Researcher: The target is a DUF6894 domain-containing protein from Alphaproteobacteria: MPRFFFNVHDGSEHPDAEGTELPDIAAARAYAVRYFGDLLRGDPCAFWNGEEWKMEVTDEAGLLLFSLHFHGVDSPALAPHGPTILI

The starting design is a 71-residue minibinder: SPEARRERTAFIIRLRRIDGLRYPGEYPGLAERIEAGLRAVLAEARRKLSPEDAAFLEGLVERLLREMAAQ

Folding the sequences together gives this model.
């Protein structure tokens, strides 16, 4: 059974040295989404501190298979001075 | 705080890795080992984290145990 490594970056680095055995990459993708969801639920307010959160999933050889990226983007309407036209 | 957030994230990761042990396949005593592992991590979290963070992890453990029991 292939082993996948779920490396978490939430403003700090959390490398995965142990890995998780899963049947295939489709299972790894589903597992990654549930895992990332638990991380996000853990501190939703701290997420808005400006850091991009990501999870990079590799195989045993260290080859990047896929990544999940999560960040919030405010519209210009939430800026303190209203929308700004950049030149 | 940044240290409190890092510590909570580390506990969430530990719980997810223990739950991950069930994916290679079922064998006698696996469910009991997973439950014992989850509860041991939760007990450590209760000593180290704020009550609010520990309550979040307790809710996560309860959900994982329900999902495992529903298989």
């Amino acid at each position: 059974m292939p082993r996948f490594f779920f490396n978490v970056h939430d403003g700090s680095e959390h490398p995965d040295a142990e890995g998780t055995e899963l049947p295939d990459i489709a299972a790894a993708r589903a597992y990654a989404v549930r895992y990332f969801g638990d991380l996000l639920r853990g501190d939703p307010c701290a997420f808005w501190n400006g850091e991009e959160w990501k999870m990079e999933v590799t195989d045993e050889a260290g080859l990047l298979l896929f990544s999940l990226h999560f960040h919030g983007v405010d519209s210009p309407a939430l800026a303190p001075h209203g929308p700004t036209i950049l030149i | 705080s940044p240290e409190a957030r890092r510590e909570r994230t580390a506990f969430i990761i530990r719980l997810r890795r223990i739950d991950g042990l069930r994916y290679p396949g079922e064998y006698p005593g696996l469910a009991e080992r997973i439950e014992a592992g989850l509860r041991a991590v939760l007990a450590e979290a209760r000593r180290k984290l704020s009550p609010e963070d520990a309550a979040f992890l307790e809710g996560l453990v309860e959900r994982l145990l329900r999902e495992m029991a529903a298989q």

Where does it sit?

Modeller: Binder helix 1 lies along the target helix carrying Tyr31, Tyr35, Asp38 and Leu39, and reaches the target loop from Asp10 to Asp16. Binder helix 3 meets target Asp38, Arg41 and Gly42. All structures and outcomes here are computed, with no experiment behind them.

Researcher: The first round is Tyr27Glu, at a binder loop position with no stable target contact. Should we expect weaker binding than the start?

Modeller: No, better binding is predicted, making this the baseline, the best design so far. Glu27 makes no lasting contact either. Binder Arg5 gains contact with target Asp43, and binder Arg17 with target Pro15, so the benefit may be indirect.

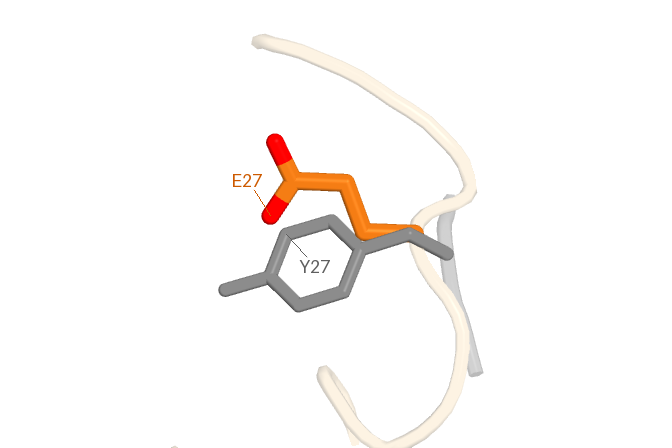
Tyr27Glu, old side chain gray and new orange, with no target residue near enough to appear in blue. Each close-up shows one of several predicted models, with close polar atoms joined by dashes; a bond that most other predictions lack is treated as absent in the text.

Researcher: Binder Pro24 grazes target Met1 and Glu21, while binder Phe56 rests against target Arg41 and Gly42. Is Pro24Ala/Phe56Trp a predicted improvement?

Modeller: No, a step backward, so the baseline stays. Both replacements keep the same partners, leaving the decline unexplained.

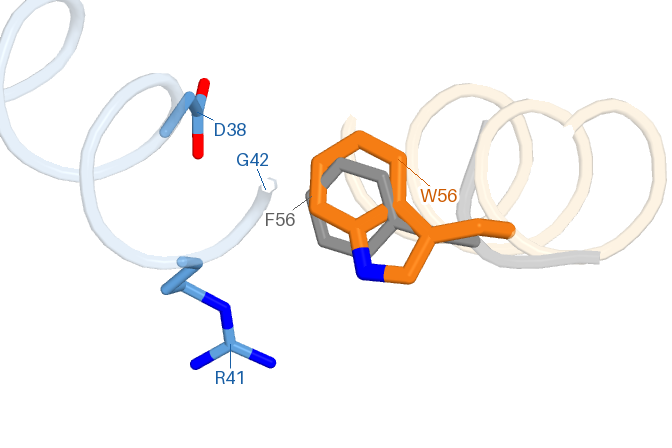
Phe56Trp with target Asp38, Arg41 and Gly42.

Researcher: Binder Arg16 salt-bridges target Asp38, touches target Tyr35 and makes a backbone hydrogen bond to target Tyr31. Would Arg16Ala be a gain or a loss?

Modeller: A predicted loss. Alanine touches target Tyr35, Asp38 and Leu39, but offers the aspartate no polar partner, which probably matters.

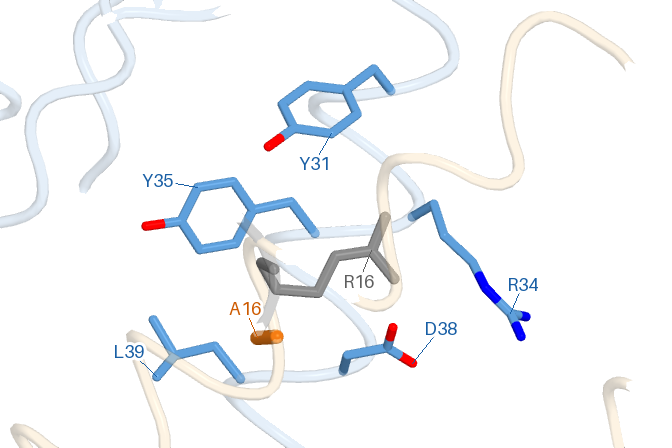
Arg16Ala with target Tyr31, Tyr35, Asp38 and Leu39.

Researcher: Would one anticipate weaker binding from Arg16Met/Phe56Trp, replacing that salt-bridging arginine and the phenylalanine against target Gly42?

Modeller: Yes, weaker binding is anticipated. Both replacements keep their neighbours, but methionine cannot form the salt bridge. That fits the alanine result, though tryptophan may share the blame.

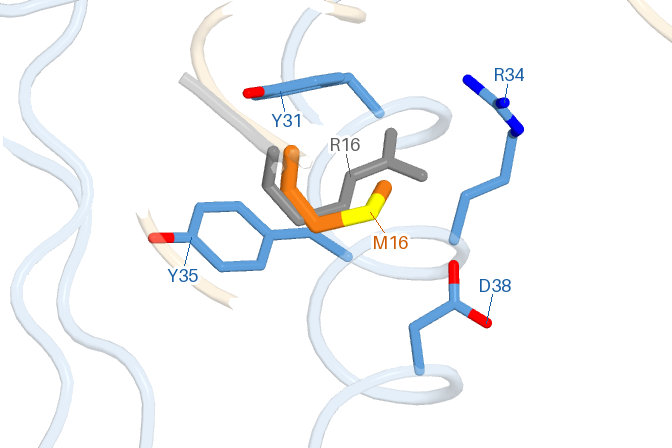
Arg16Met with target Tyr31, Arg34, Tyr35 and Asp38.

Researcher: Arg16His/Pro24Lys changes the same arginine and the proline near target Met1. Is it predicted to improve on the baseline?

Modeller: Yes, and both substitutions carry forward. Histidine hydrogen-bonds to target Asp38 and retains target Tyr31 and Tyr35. Lysine touches target Met1 and salt-bridges target Glu21. Either polar pairing could explain the gain.

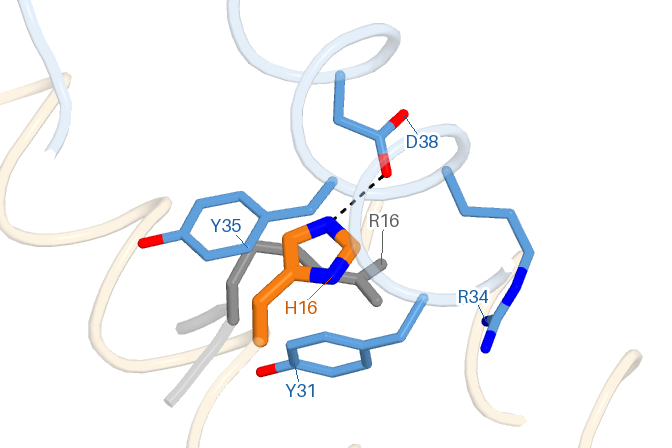
Arg16His with target Tyr31, Arg34, Tyr35 and Asp38.

Researcher: Binder Ile12 nestles against target Asp38 and Leu39. Is Ile12Asn a gain or a loss?

Modeller: A large predicted loss. Asparagine still touches the leucine and hydrogen-bonds to the aspartate's backbone, but that apparently cannot replace hydrophobic packing.

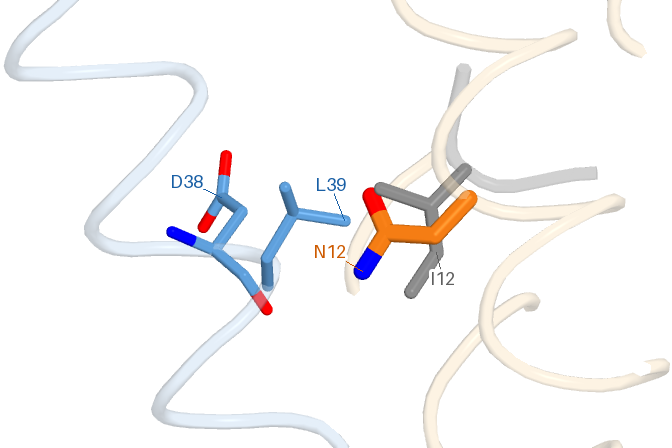
Ile12Asn with target Asp38 and Leu39.

Researcher: Binder Tyr23 lies against target Leu22 and Pro23 and hydrogen-bonds to target Arg34. Should Tyr23Arg bind less well?

Modeller: Yes, much weaker binding is expected. Arginine trades those partners for target Glu21, and binder Thr9 loses target Asp10 and His14. A long charged side chain may suit this nonpolar patch poorly and shift the binder.

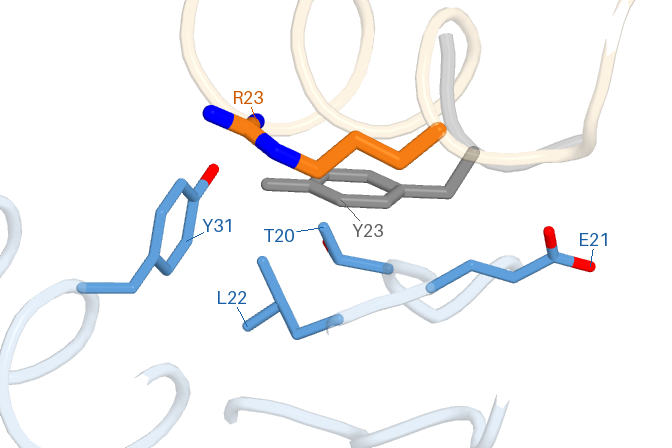
Tyr23Arg, the old binder overlaid on the new pose, with target Thr20, Glu21, Leu22 and Tyr31.

Researcher: Binder Arg5 touches target Asp43, and binder Arg17 salt-bridges target Asp16 and Glu18. Is Arg5Asn/Arg17His a predicted improvement?

Modeller: No, a step backward. Asparagine hydrogen-bonds to target Asp43 and histidine to target Asp16, but both salt bridges vanish. Removing positive charge beside these acids is a plausible cause.

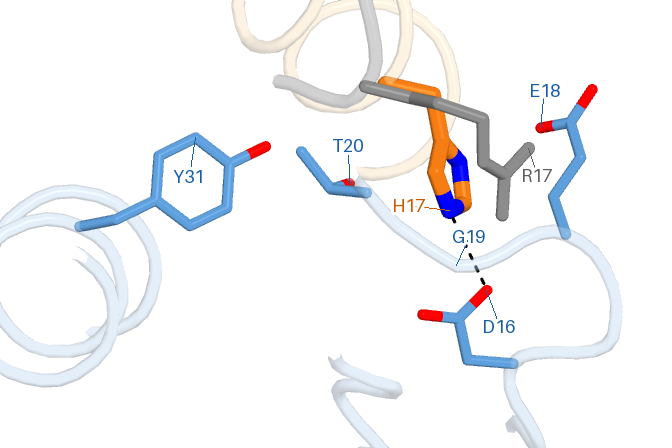
Arg17His with target Asp16, Glu18 and Tyr31.

Researcher: Arg5Asn/Glu67Tyr again replaces the arginine at target Asp43, plus a glutamate that salt-bridges target Arg34. Gain or loss?

Modeller: A large predicted loss. Asparagine again hydrogen-bonds to the aspartate, while tyrosine merely leans on target Arg34. The lost charge pair may matter, but neither substitution is isolated.

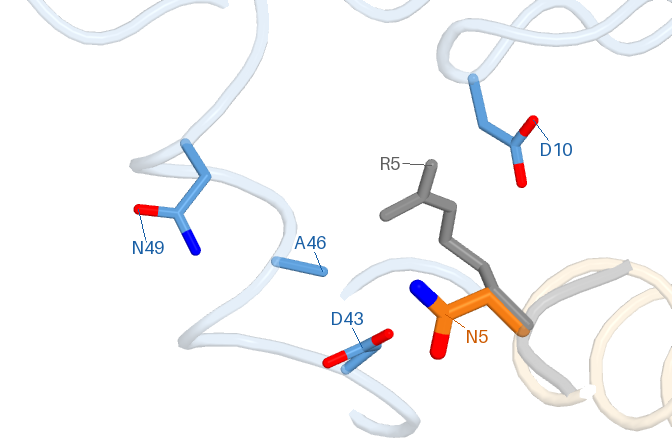
Arg5Asn with target Asp10, Asp43, Ala46 and Asn49.

Researcher: His16Met/Arg17Tyr replaces the binder's polar partners for target Asp38, Asp16 and Glu18. Would one anticipate weaker binding?

Modeller: Yes, far weaker in the prediction. No reliable pose emerges, so there are no new contacts to interpret.

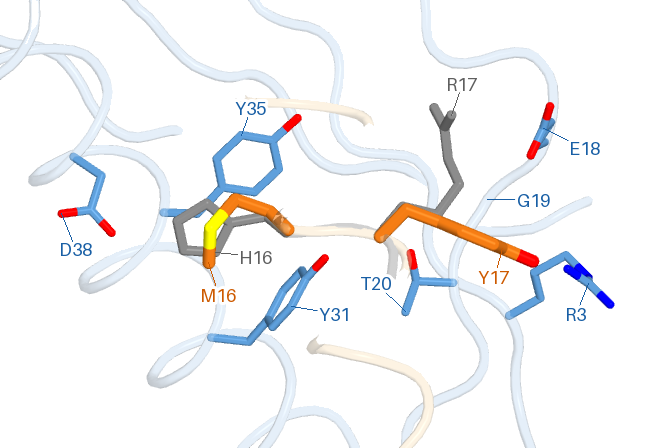
His16Met/Arg17Tyr overlaid on the earlier pose, with target Glu18, Tyr31, Tyr35 and Asp38.

Researcher: Tyr23Ala/Glu52Arg replaces the tyrosine at target Leu22, Pro23 and Arg34, and a helix 3 glutamate without stable target contact. Is an improvement predicted?

Modeller: Yes, and both join the baseline. Alanine sits against target Met1 and Leu22, while arginine brushes target Gly42. A small nonpolar residue seems sufficient at binder position 23, though either substitution could supply the gain.

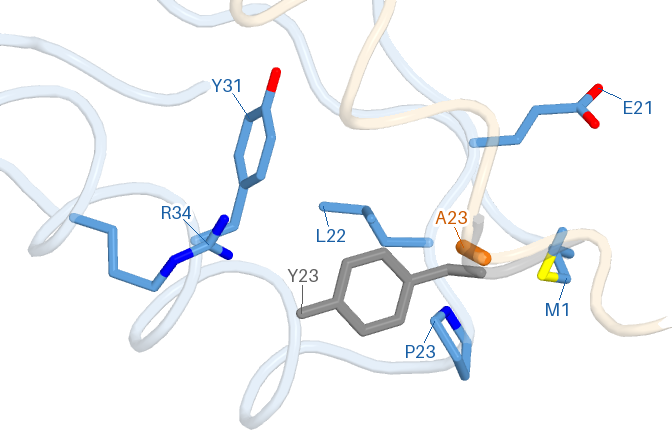
Tyr23Ala with target Met1, Leu22, Pro23 and Arg34.

Researcher: Binder Thr9 hydrogen-bonds to target Asp10 and touches target His14; binder Leu64 has no regular target partner. Would Thr9Asn/Leu64Phe be a gain or a loss?

Modeller: A predicted gain, and both are kept. Asparagine preserves the hydrogen bond and reaches target Leu39, while phenylalanine skims target Arg34 and Asp38. Binder Arg5 also meets target Trp53, so the pair may improve packing.

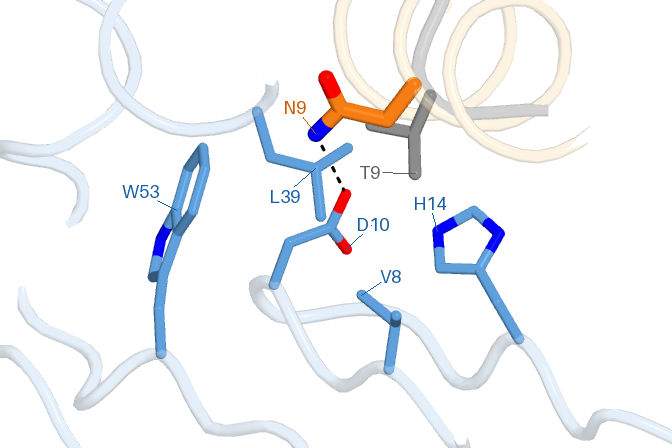
Thr9Asn with target Asp10, His14, Leu39 and Trp53.

Researcher: Binder Ala10 just reaches target His14, and binder Phe56 still rests on target Arg41 and Gly42. Should Ala10Tyr/Phe56Asp bind less well?

Modeller: Yes, much weaker binding is expected. Tyrosine finds no stable partner, and aspartate hardly reaches the phenylalanine's neighbours. Lost aromatic packing may contribute, as may added negative charge near target Asp38.

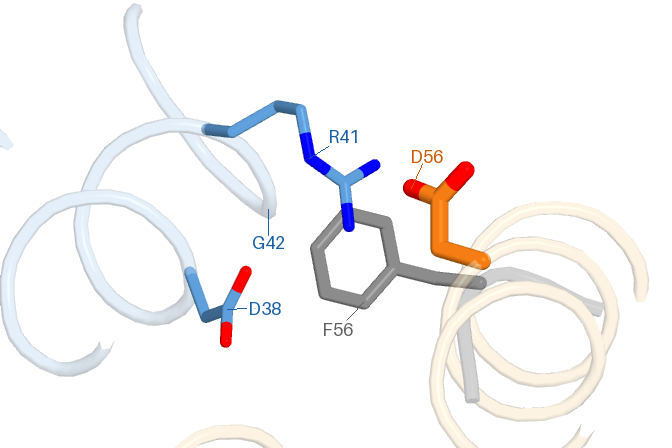
Phe56Asp with target Asp38, Arg41 and Gly42.

Researcher: Binder Ala23 touches target Leu22, and binder Arg63 salt-bridges target Asp38 near target Arg34 and Arg41. Is Ala23Val/Arg63Lys a predicted improvement?

Modeller: No, a step backward. Lysine keeps the bridge and valine adds target Met1 and Pro23, while binder Lys24 loses that methionine and nears target Arg3. Crowding or charge repulsion could be responsible.

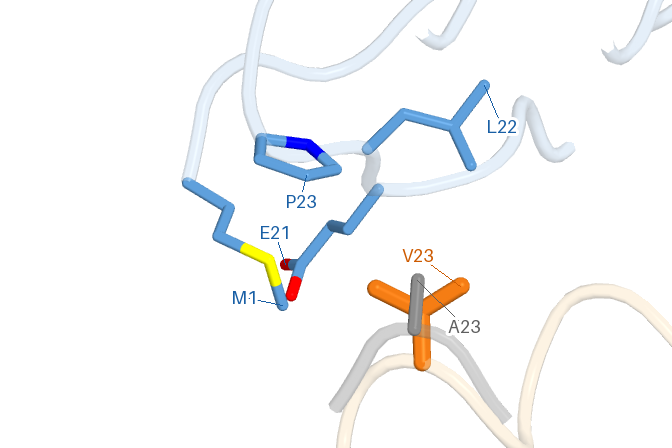
Ala23Val with target Met1, Glu21, Leu22 and Pro23.

Researcher: Binder Arg8 salt-bridges target Asp43. Is Arg8His a gain or a loss?

Modeller: A large predicted loss. Histidine touches target Gly42 instead, and binder Arg5 and Arg6 lose contacts too. Shorter and mostly neutral, histidine probably cannot anchor this end of the helix.

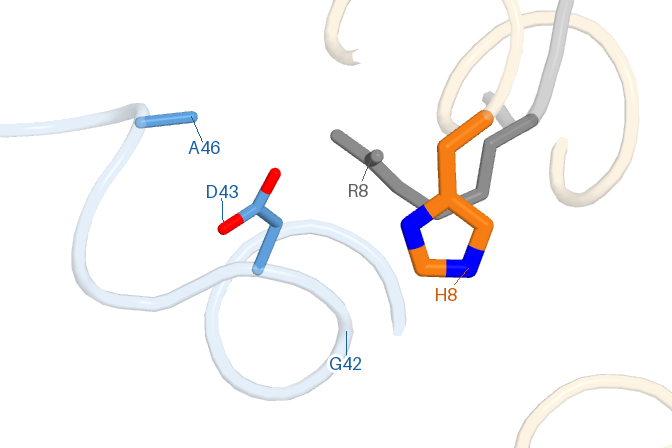
Arg8His with target Gly42, Asp43 and Ala46.

Researcher: Binder Arg17 salt-bridges target Asp16 and hydrogen-bonds to target Pro15's backbone; binder Phe64 skims target Arg34 and Asp38. Would one anticipate weaker binding from Arg17Ser/Phe64Trp?

Modeller: Yes, far weaker binding is anticipated. The binder cannot be placed reliably, so the cause is uncertain, although every round replacing binder Arg17 fares worse.

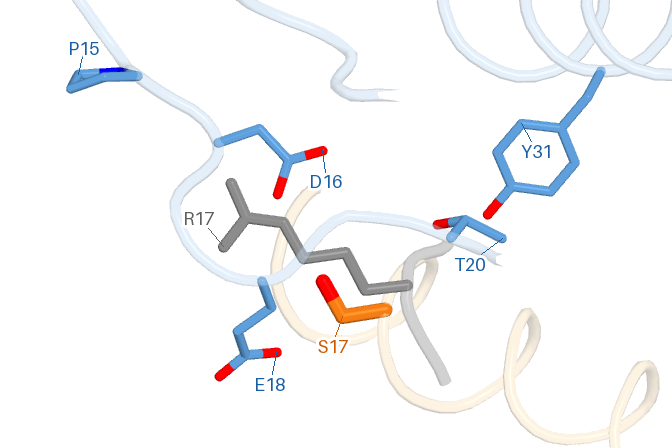
Arg17Ser with target Pro15, Asp16, Glu18 and Tyr31.

Researcher: Which design is best overall?

Modeller: The one carrying Thr9Asn/Arg16His/Tyr23Ala/Pro24Lys/Tyr27Glu/Glu52Arg/Leu64Phe, with a confidently modelled interface and far better predicted binding than the start: SPEARRERNAFIIRLHRIDGLRAKGEEPGLAERIEAGLRAVLAEARRKLSPRDAAFLEGLVERFLREMAAQ

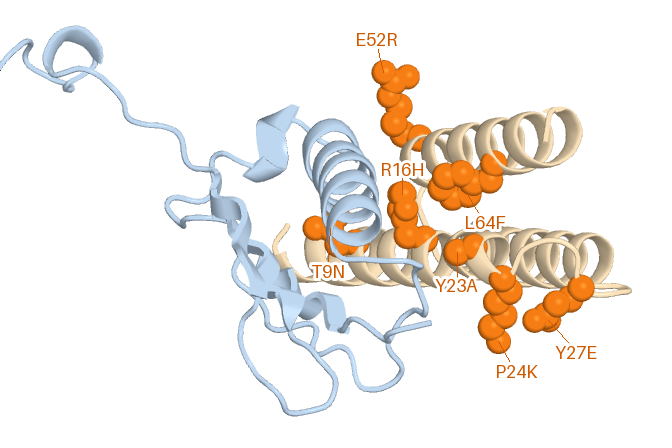
The final complex, target pale blue and binder pale orange, with side chains that differ from the start as orange spheres.

Researcher: What does this target want from a binder?

Modeller: The predictions favor an interface carried by binder helix 1. Single substitutions support arginine at position 8 for target Asp43, hydrophobic isoleucine at 12 against target Leu39, and a hydrogen-bond donor at 16 for target Asp38. Paired substitutions suggest, less firmly, histidine as that donor, arginines at binder positions 5 and 17 beside the acidic loops, asparagine at 9 for target Asp10, alanine at 23 against target Leu22, and phenylalanine at 56 on helix 3.

They argue against arginine at binder position 23, a nonpolar residue at 16, and swapping hydrophobic packing at 12 or 56 for small polar groups. In these models, a new hydrogen bond often fails to repay lost packing or a lost salt bridge.